# Designing a nanobody against UPF0102 protein DealDRAFT_1984

The target is UPF0102 protein DealDRAFT_1984 from Bacillota: MKTLGQKGEELAVDHLRRAGYLILARNWRCERGEIDIVAKAGNILVFVEVKTRRSSRLGTPQEAVDFRKQEKLRHLAYRFINATGITAAEYRFDVAAVNAKNNTVTIIKNAF

The starting nanobody, numbered sequentially along its chain, is: EVQLVESGGGLVQAGGSLRLSCVASGIKVSKSVIAWYRQPPGNERDWVATIYGSEALYADSVKGRFTVSRDNAKNTLYLQMNSLEPEDTATYYCWDFYSDIWGQGTLVTVSS

Predicted structure:
């Protein structure tokens, strides 16, 4: 049985695919943490954080990633690039805000 | 000009194995980031695996069953697919991250 987080990630992946993102990796881990999704959007290497809520409100501003999490994700992205050698002209951090109650997804581009 | 040509698809019974090839020209597979994707009939393309350098990343649905490998002398990538299931039925594509070029695909049909 999938957890709330696993369901949320599958919904996010489906939405990202329809939005033209091409996935390179899911659940990439190192000793410092995990990146939920790494994808290409156009010529941009995008690191996507999936945030899942059981909420009746879709895409609220409260889906923003706090500063400490932002720093962690930037550090993880650096580790990904170093470990894999995958580079791009531009890098971007997106948030996939998932409402698990109604199965909706909002992509917040350039979230930080 | 970058070209990717997949081959090795065919009909196989559940539980069987098949090895796909992706022959590249115009790039060197040793210096590329290439992903395998698959498109089940009537569905969208799904990420299967990404190869970079000597390492690979796999979608959860294929971990332990599929292995990506590379023959640099033949400029070819392989996808070894073991313990095949009917759900693995799809057209399989390779995609080069840097050039954004897709192959034409090779059909794999897994019968029960």
């Amino acid at each position: 049985m999938k957890t709330l987080g696993q369901k949320g990630e599958e919904l996010a992946v489906d939405h990202l695919r329809r939005a033209g993102y091409l996935i390179l990796a899911r659940n990439w881990r190192c000793e410092r943490g995990e990146i939920d999704i790494v994808a290409k959007a156009g010529n941009i290497l995008v690191f996507v954080e999936v945030k899942t809520r059981r909420s009746s409100r879709l895409g609220t501003p409260q889906e923003a990633v706090d500063f400490r999490k932002q720093e962690k994700l930037r550090h993880l992205a650096y580790r990904f690039i170093n470990a894999t050698g995958i580079t791009a002209a531009e890098y971007r951090f997106d948030v996939a805000a998932v409402n698990a109650k109604n199965n909706t997804v909002t992509i917040i581009k350039n979230a930080f | 000009e970058v070209q990717l040509v997949e081959s090795g698809g065919g009909l196989v019974q559940a539980g069987g194995s098949l090895r796909l090839s992706c022959v590249a020209s115009g790039i060197k597979v040793s210096k590329s980031v290439i992903a395998w994707y698959r498109q089940p009939p009537g569905n969208e393309r799904d990420w299967v695996a990404t190869i970079y350098g000597s390492e690979a990343l796999y979608a959860d649905s294929v971990k332990g069953r599929f292995t990506v490998s590379r023959d640099n002398a033949k400029n070819t990538l392989y996808l070894q697919m073991n313990s095949l299931e009917p759900e693995d039925t799809a057209t399989y594509y390779c995609w080069d991250f840097y050039s954004d070029i897709w192959g034409q695909g090779t059909l794999v049909t897994v019968s029960s």

Every structure and outcome described here is a computational prediction, and none has been measured.

## 1. F97->L and D100->P

With the starting nanobody as the reference, what do the CDR3 edits F97->L and D100->P do together?

The mutant scores far below the reference, and no reliable binding pose emerges. In the reference, the binder's F97 rests against the target's L24, K40, L45 and I86, and its backbone hydrogen-bonds to K40. The binder's D100 only grazes the target's L22 and K40. Leucine offers less surface than phenylalanine and proline constrains the backbone, so either edit could be responsible.

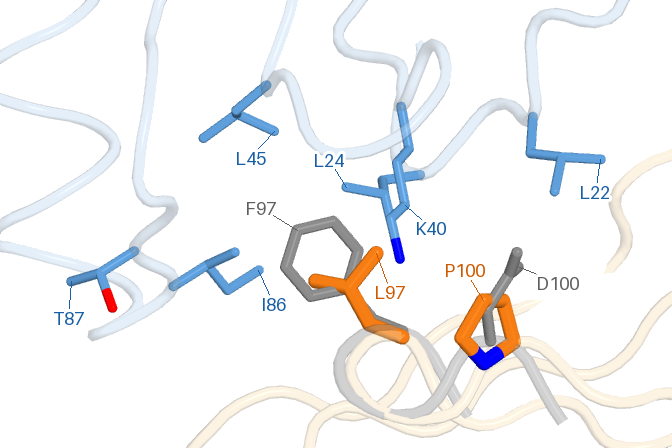
F97->L and D100->P are laid onto the reference pose near the target's L22, L24, K40, L45 and I86, with old side chains gray, new ones orange and target residues blue. Dashes in these pictures mark polar contacts in a single prediction; some don't hold up in repeat predictions, and the text doesn't count them.

## 2. V33->P and F97->I

How does the binder fare with V33->P in CDR1 and F97->I in CDR3?

Predicted binding is greatly reduced, and the mutant cannot be placed with confidence. The binder's V33 and F97 both touch I86 in a target loop, so the edits may disturb the same hydrophobic patch. Their separate effects cannot be read from this pair.

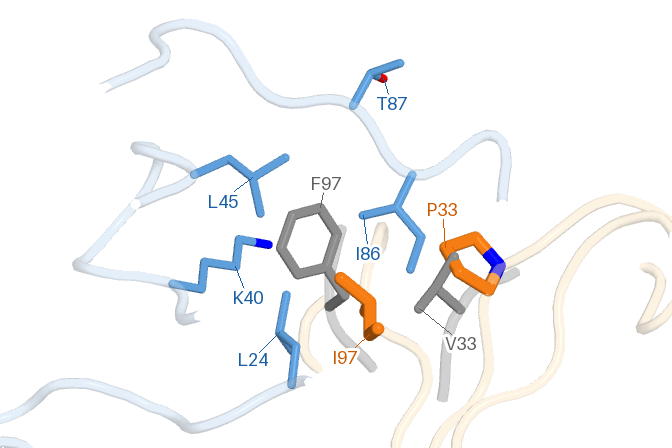
V33->P and F97->I are shown with the target's L24, K40, L45 and I86.

## 3. V33->P

What happens with V33->P alone?

This edit is predicted to be strongly deleterious, again leaving the pose uncertain. Proline is nonpolar like valine, but it has no backbone NH and allows few conformations. It may distort the end of CDR1, where the binder's V33 meets the target's I86.

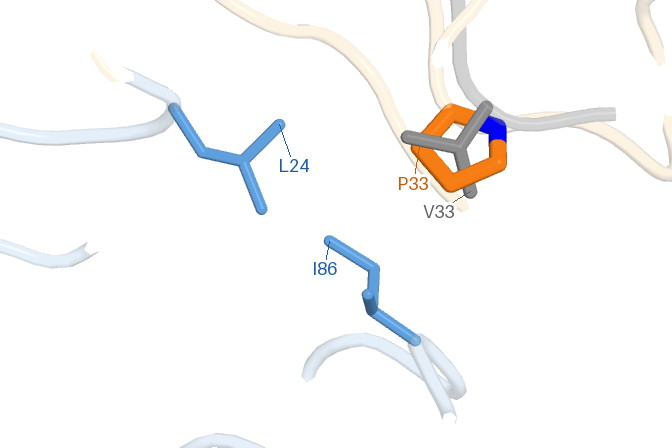
V33->P is shown beside the target's L24 and I86.

## 4. D100->E

What comes of lengthening an acidic CDR3 side chain with D100->E?

The mutant is predicted to bind more weakly than the reference. Glutamate forms a salt bridge with the target's K40, which aspartate barely reaches. Elsewhere, however, the binder's T50 loses its packing against the target's L24, and the binder's Y52 loses the target's I86. The new charge pair apparently does not repay the loss of nonpolar contact.

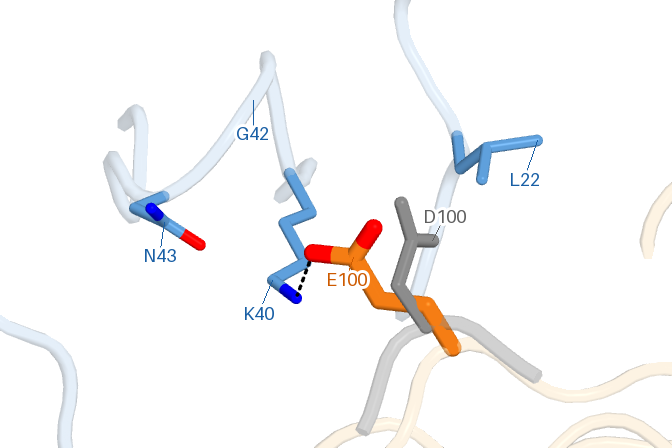
D100->E is shown near the target's L22 and K40.

## 5. S54->R and F97->I

What is the effect of pairing S54->R in CDR2 with F97->I?

The pair scores far below the reference and yields no dependable pose. The binder's S54 has no consistent contact to lose, whereas its F97 sits among several target side chains. That makes F97->I the likelier cause, though the pair does not prove it.

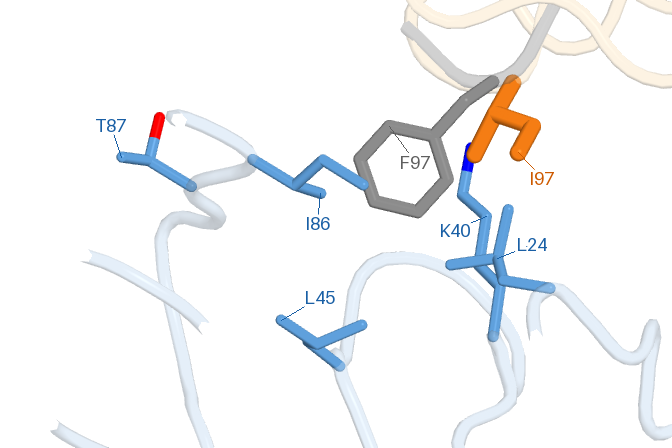
F97->I is laid onto the reference pose among the target's L24, K40, L45 and I86.

## 6. F97->I

How does F97->I behave by itself?

Predicted binding is sharply reduced, with no convincing placement on the target. This edit alone is therefore enough to account for the results of mutants 2 and 5. Isoleucine is hydrophobic, but it is shorter than phenylalanine and branches close to the backbone. It probably fills the space between the target's L24, L45 and I86 less well.

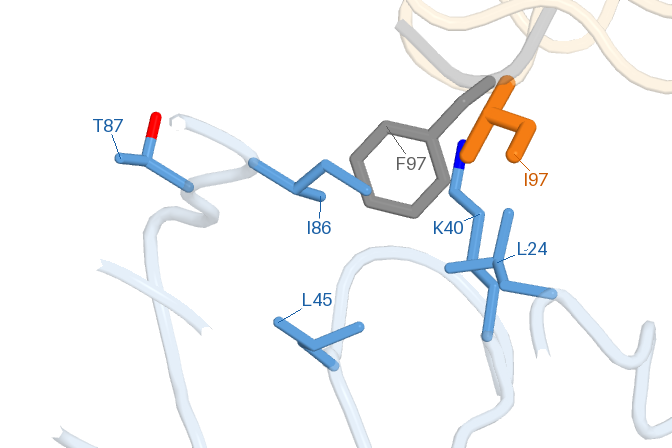
F97->I is overlaid on the reference pose beside the target's L24, L45 and I86.

## 7. F97->S

What does a small polar residue do at the same site, with F97->S?

The mutant is predicted to bind much more weakly, and it adopts a different pose. The binder's S97 now touches the target's I23 and hydrogen-bonds to its backbone, while the contacts made by phenylalanine are gone. The ring seems to help set the binder's position, a role that a hydroxyl cannot fill.

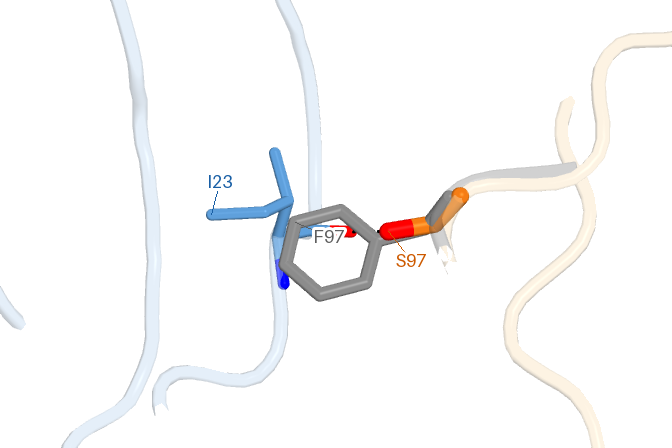
F97->S is shown by the target's I23, with the reference binder laid onto the mutant's pose.

## 8. Y52->S and W95->D

How does the design respond to Y52->S in CDR2 together with W95->D in CDR3?

The combination is predicted to be strongly deleterious, and its pose is unresolved. In the reference, the binder's Y52 lies against the target's T84 and I86, while its W95 covers the target's L22, L24 and K40. Both edits replace a broad ring with a small polar group. Aspartate could in principle pair with K40 but is a poor partner for leucines, although the loss cannot be assigned to either edit.

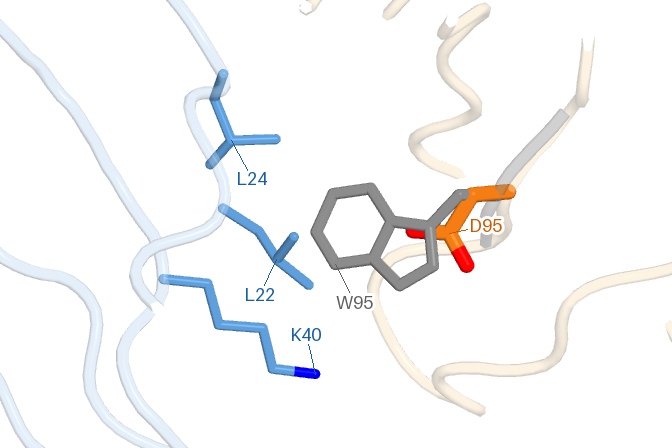
W95->D is laid onto the reference pose next to the target's L22, L24 and K40.

## 9. F97->L

What does F97->L do without an accompanying edit?

It scores far below the reference, with no trustworthy pose, so mutant 1 can be explained without its proline. Leucine branches farther from the backbone than isoleucine, yet the outcome is similar. This suggests that the target's hydrophobic patch favors the size and flat face of phenylalanine.

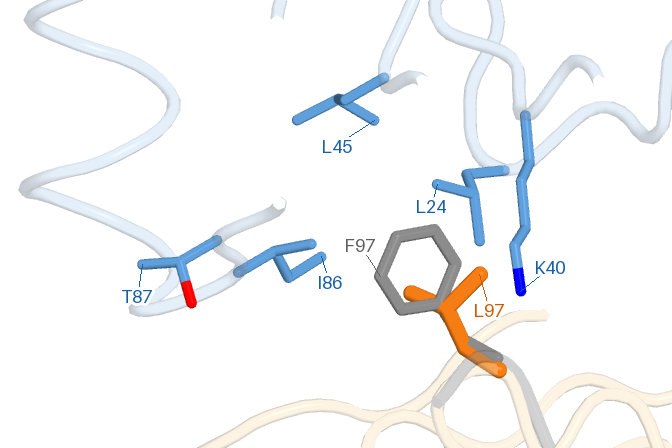
F97->L is placed on the reference pose among the target's L24, K40, L45 and I86.

## 10. Y52->F

What follows from removing a hydroxyl in CDR2 with Y52->F?

Predicted binding is improved, and this mutant becomes the reference. Tyrosine contacts the target's T84 and I86, whereas phenylalanine contacts F80 and T84, both in a target helix. Without the hydroxyl, the ring may settle more easily against the nonpolar F80, since there is no polar group to strip of water.

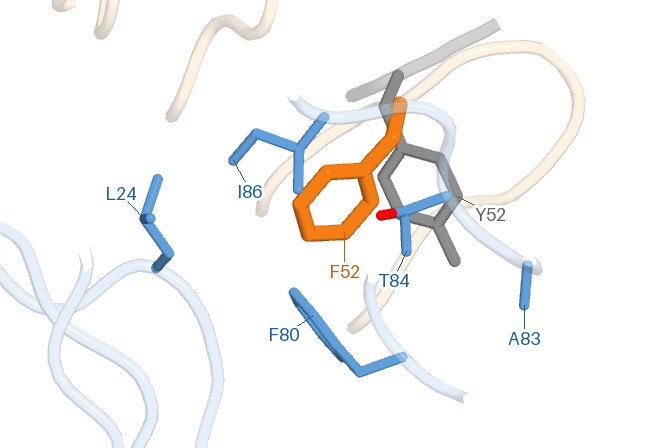
Y52->F is shown with the target's F80, T84 and I86.

## 11. T50->V and Y98->N

On the reference that now carries F52, what do T50->V in CDR2 and Y98->N in CDR3 do?

The mutant is predicted to bind far more weakly and has no well-defined pose. The binder's T50 packs against the target's L24 and hydrogen-bonds to its backbone. Valine has a similar shape but lacks the hydroxyl. The binder's Y98 hydrogen-bonds to the backbone and side chain of the target's T87, which the shorter asparagine may not reach. Either change could explain the result.

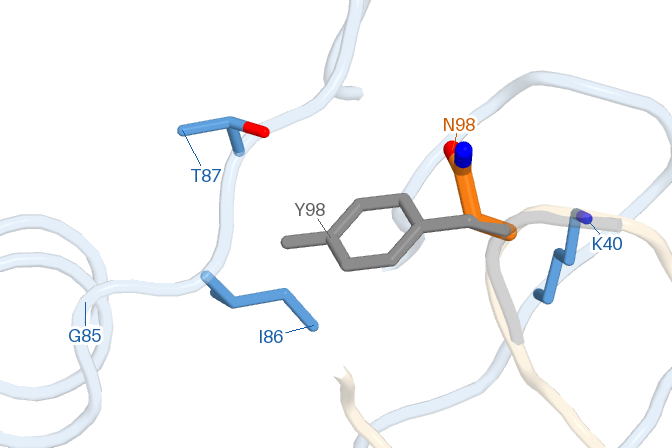
Y98->N is laid onto the reference pose near the target's I86 and T87.

## 12. F97->I

How does F97->I fare with F52 in place?

The edit is again predicted to be strongly deleterious, and no pose stands out. The gain in CDR2 evidently does not compensate for removing the ring that lies against the target's L24, K40, L45 and I86.

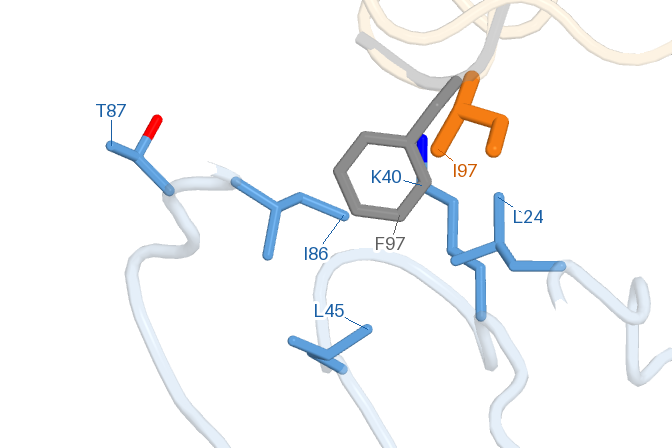
F97->I is superimposed on the reference pose by the target's L24, K40, L45 and I86.

## 13. F97->G and Y98->K

What results from the neighboring CDR3 edits F97->G and Y98->K?

This mutant scores far below the reference and lacks a reliable pose. Glycine removes the side chain at binder position 97 and makes the loop more flexible. Lysine replaces the residue that bonds to the target's T87 and adds positive charge not far from the target's K40. The earlier results at position 97 suggest that glycine could suffice, so little can be concluded about lysine.

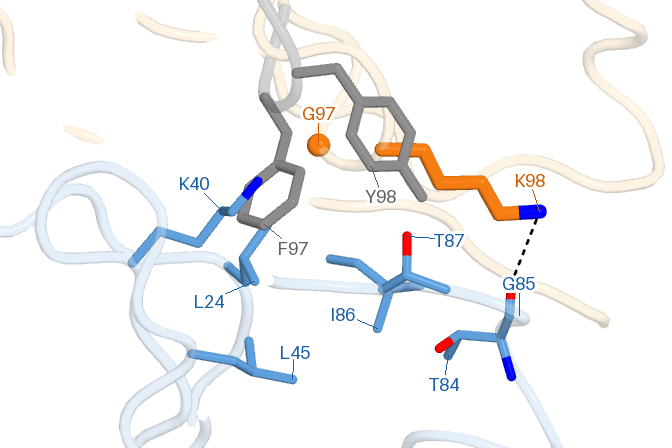
F97->G and Y98->K are shown with the target's L24, K40, I86 and T87.

## 14. F97->W and Y98->N

What about a larger ring, F97->W, combined with Y98->N?

Predicted binding is greatly reduced, and the binder's position is uncertain. Tryptophan may be too bulky for the space by the target's L24, L45 and I86. However, Y98->N also appears in mutant 11, and losing the hydrogen bonds to the target's T87 could explain both results. Neither edit is tested alone.

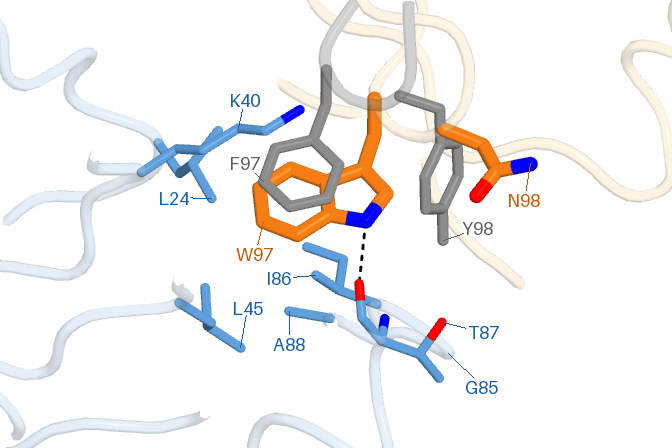
F97->W and Y98->N are shown near the target's L24, L45, I86 and T87.

## 15. S54->R

What does S54->R contribute on its own?

The edit is predicted to be neutral and is not carried forward. Neither serine nor arginine holds a lasting contact with the target here. The binder's E55 gains a hydrogen bond to the target's W28, and its Y98 gains packing against the target's T87, but these bring no clear net benefit.

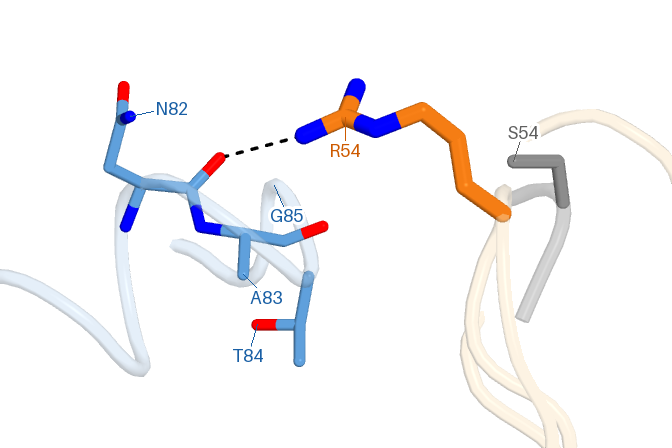
S54->R is shown near the target's N82, A83 and T84.

## 16. G53->T

How does adding a side chain in CDR2 with G53->T affect the design?

The mutant scores above the reference and replaces it, so F52 and T53 both go forward. Threonine, like glycine, only brushes the target's T84, and the new contacts come from its neighbors. The binder's S54 hydrogen-bonds to the backbone of the target's A83, and its E55 packs against T84. Threonine probably restricts the loop to a shape that suits the end of this target helix.

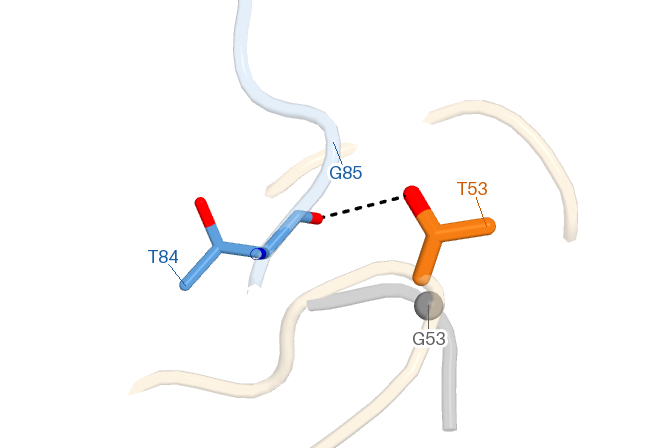
G53->T is shown beside the target's T84 and G85.

## 17. F97->I and D100->E

With F52 and T53 present, what do F97->I and D100->E do together?

The mutant is predicted to bind more weakly, though the drop is smaller than in earlier F97->I mutants. This time a pose holds. Isoleucine keeps the contacts with the target's L24, K40 and I86 and the backbone hydrogen bond to K40, but it misses L45. Glutamate again forms a salt bridge with K40.

Meanwhile, the binder's V33 loses the target's I86, and its T50 and W95 lose their packing on the target's L24. As in mutant 4, the salt bridge comes with poorer nonpolar contact. Either T53 or E100 might be what preserves the pose.

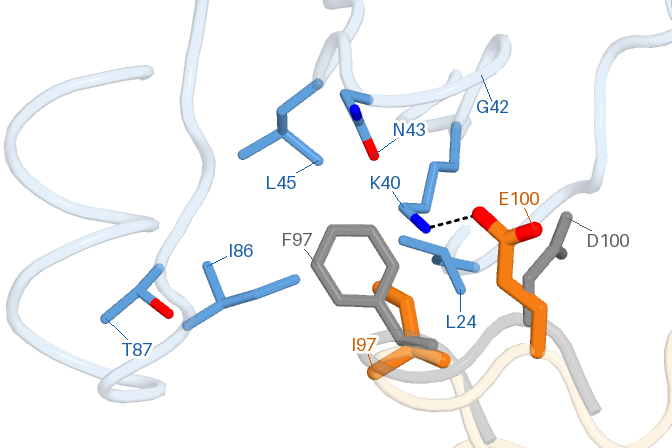
F97->I and D100->E are shown with the target's L24, K40, L45 and I86.

## 18. S54->R and L57->H

What happens when S54->R is combined with L57->H in CDR2?

The pair is predicted to be beneficial, and both edits enter the reference. At binder position 54, serine's hydrogen bond to the backbone of the target's A83 gives way to one from arginine to the backbone of N82. At position 57, histidine lies against the target's W28, as leucine does.

A flat imidazole may suit the tryptophan ring, and arginine may reach the helix more readily now that T53 is present. S54->R alone is neutral only on an earlier reference, so the credit cannot simply go to histidine.

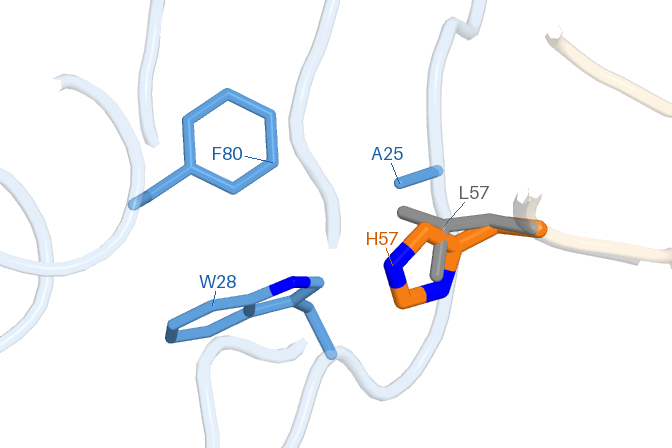
L57->H is shown with the target's A25, W28 and F80.

## 19. E55->Y

How does the binder respond to E55->Y in CDR2?

Predicted binding is essentially unchanged, and the reference keeps E55. Both side chains hydrogen-bond to the target's W28. Glutamate also packs against the target's T84, whereas tyrosine packs against W28 itself. One contact seems to be exchanged for another of similar value.

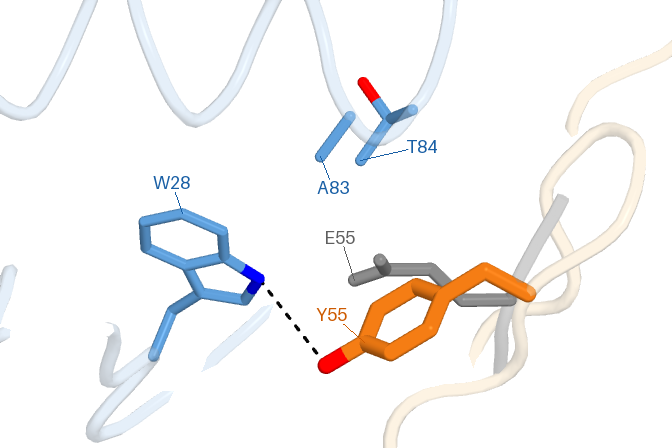
E55->Y is shown with the target's W28, A83 and T84.

## What the predictions favor for this target

The best design is mutant 18, which carries Y52->F, G53->T, S54->R and L57->H. It scores far above the starting nanobody, and its interface is predicted with confidence.

Its sequence is: EVQLVESGGGLVQAGGSLRLSCVASGIKVSKSVIAWYRQPPGNERDWVATIFTREAHYADSVKGRFTVSRDNAKNTLYLQMNSLEPEDTATYYCWDFYSDIWGQGTLVTVSS

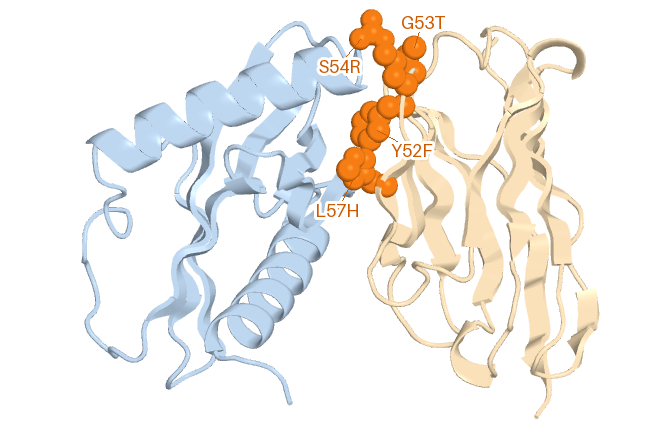
The whole final complex shows the target in pale blue, the binder in pale orange and the side chains that differ from the start as orange spheres.

The predictions favor broad nonpolar coverage of the target's L22, L24, L45 and I86. Phenylalanine at binder position 97 is the clearest preference, since isoleucine, leucine and serine each greatly reduce predicted binding on their own. V33 and W95 contribute to the same surface, while T50 and Y98 supply hydrogen bonds to the backbone of the target's L24 and T87. The evidence for keeping T50, W95 and Y98 comes only from paired edits.

The framework also carries part of the modelled interface, though no mutant tests it. The binder's W47 lies along the target strand from I23 to R26, Y37 hydrogen-bonds to the backbone of I23, W102 covers L22, and D46 forms a salt bridge with the target's R17.

All the predicted gains come from CDR2. They favor a nonpolar ring at position 52 against the target's F80 and T84, and threonine over glycine at position 53, whose backbone hydrogen-bonds to that of T84 in the final design. R54 and H57 are favored as a pair, meeting the target's N82 and W28. Position 55 accepts glutamate or tyrosine, each hydrogen-bonding to W28.

The predictions argue against proline at binder position 33, smaller side chains at position 97, and a salt bridge from position 100 to the target's K40 that comes at the expense of packing on L24 and I86.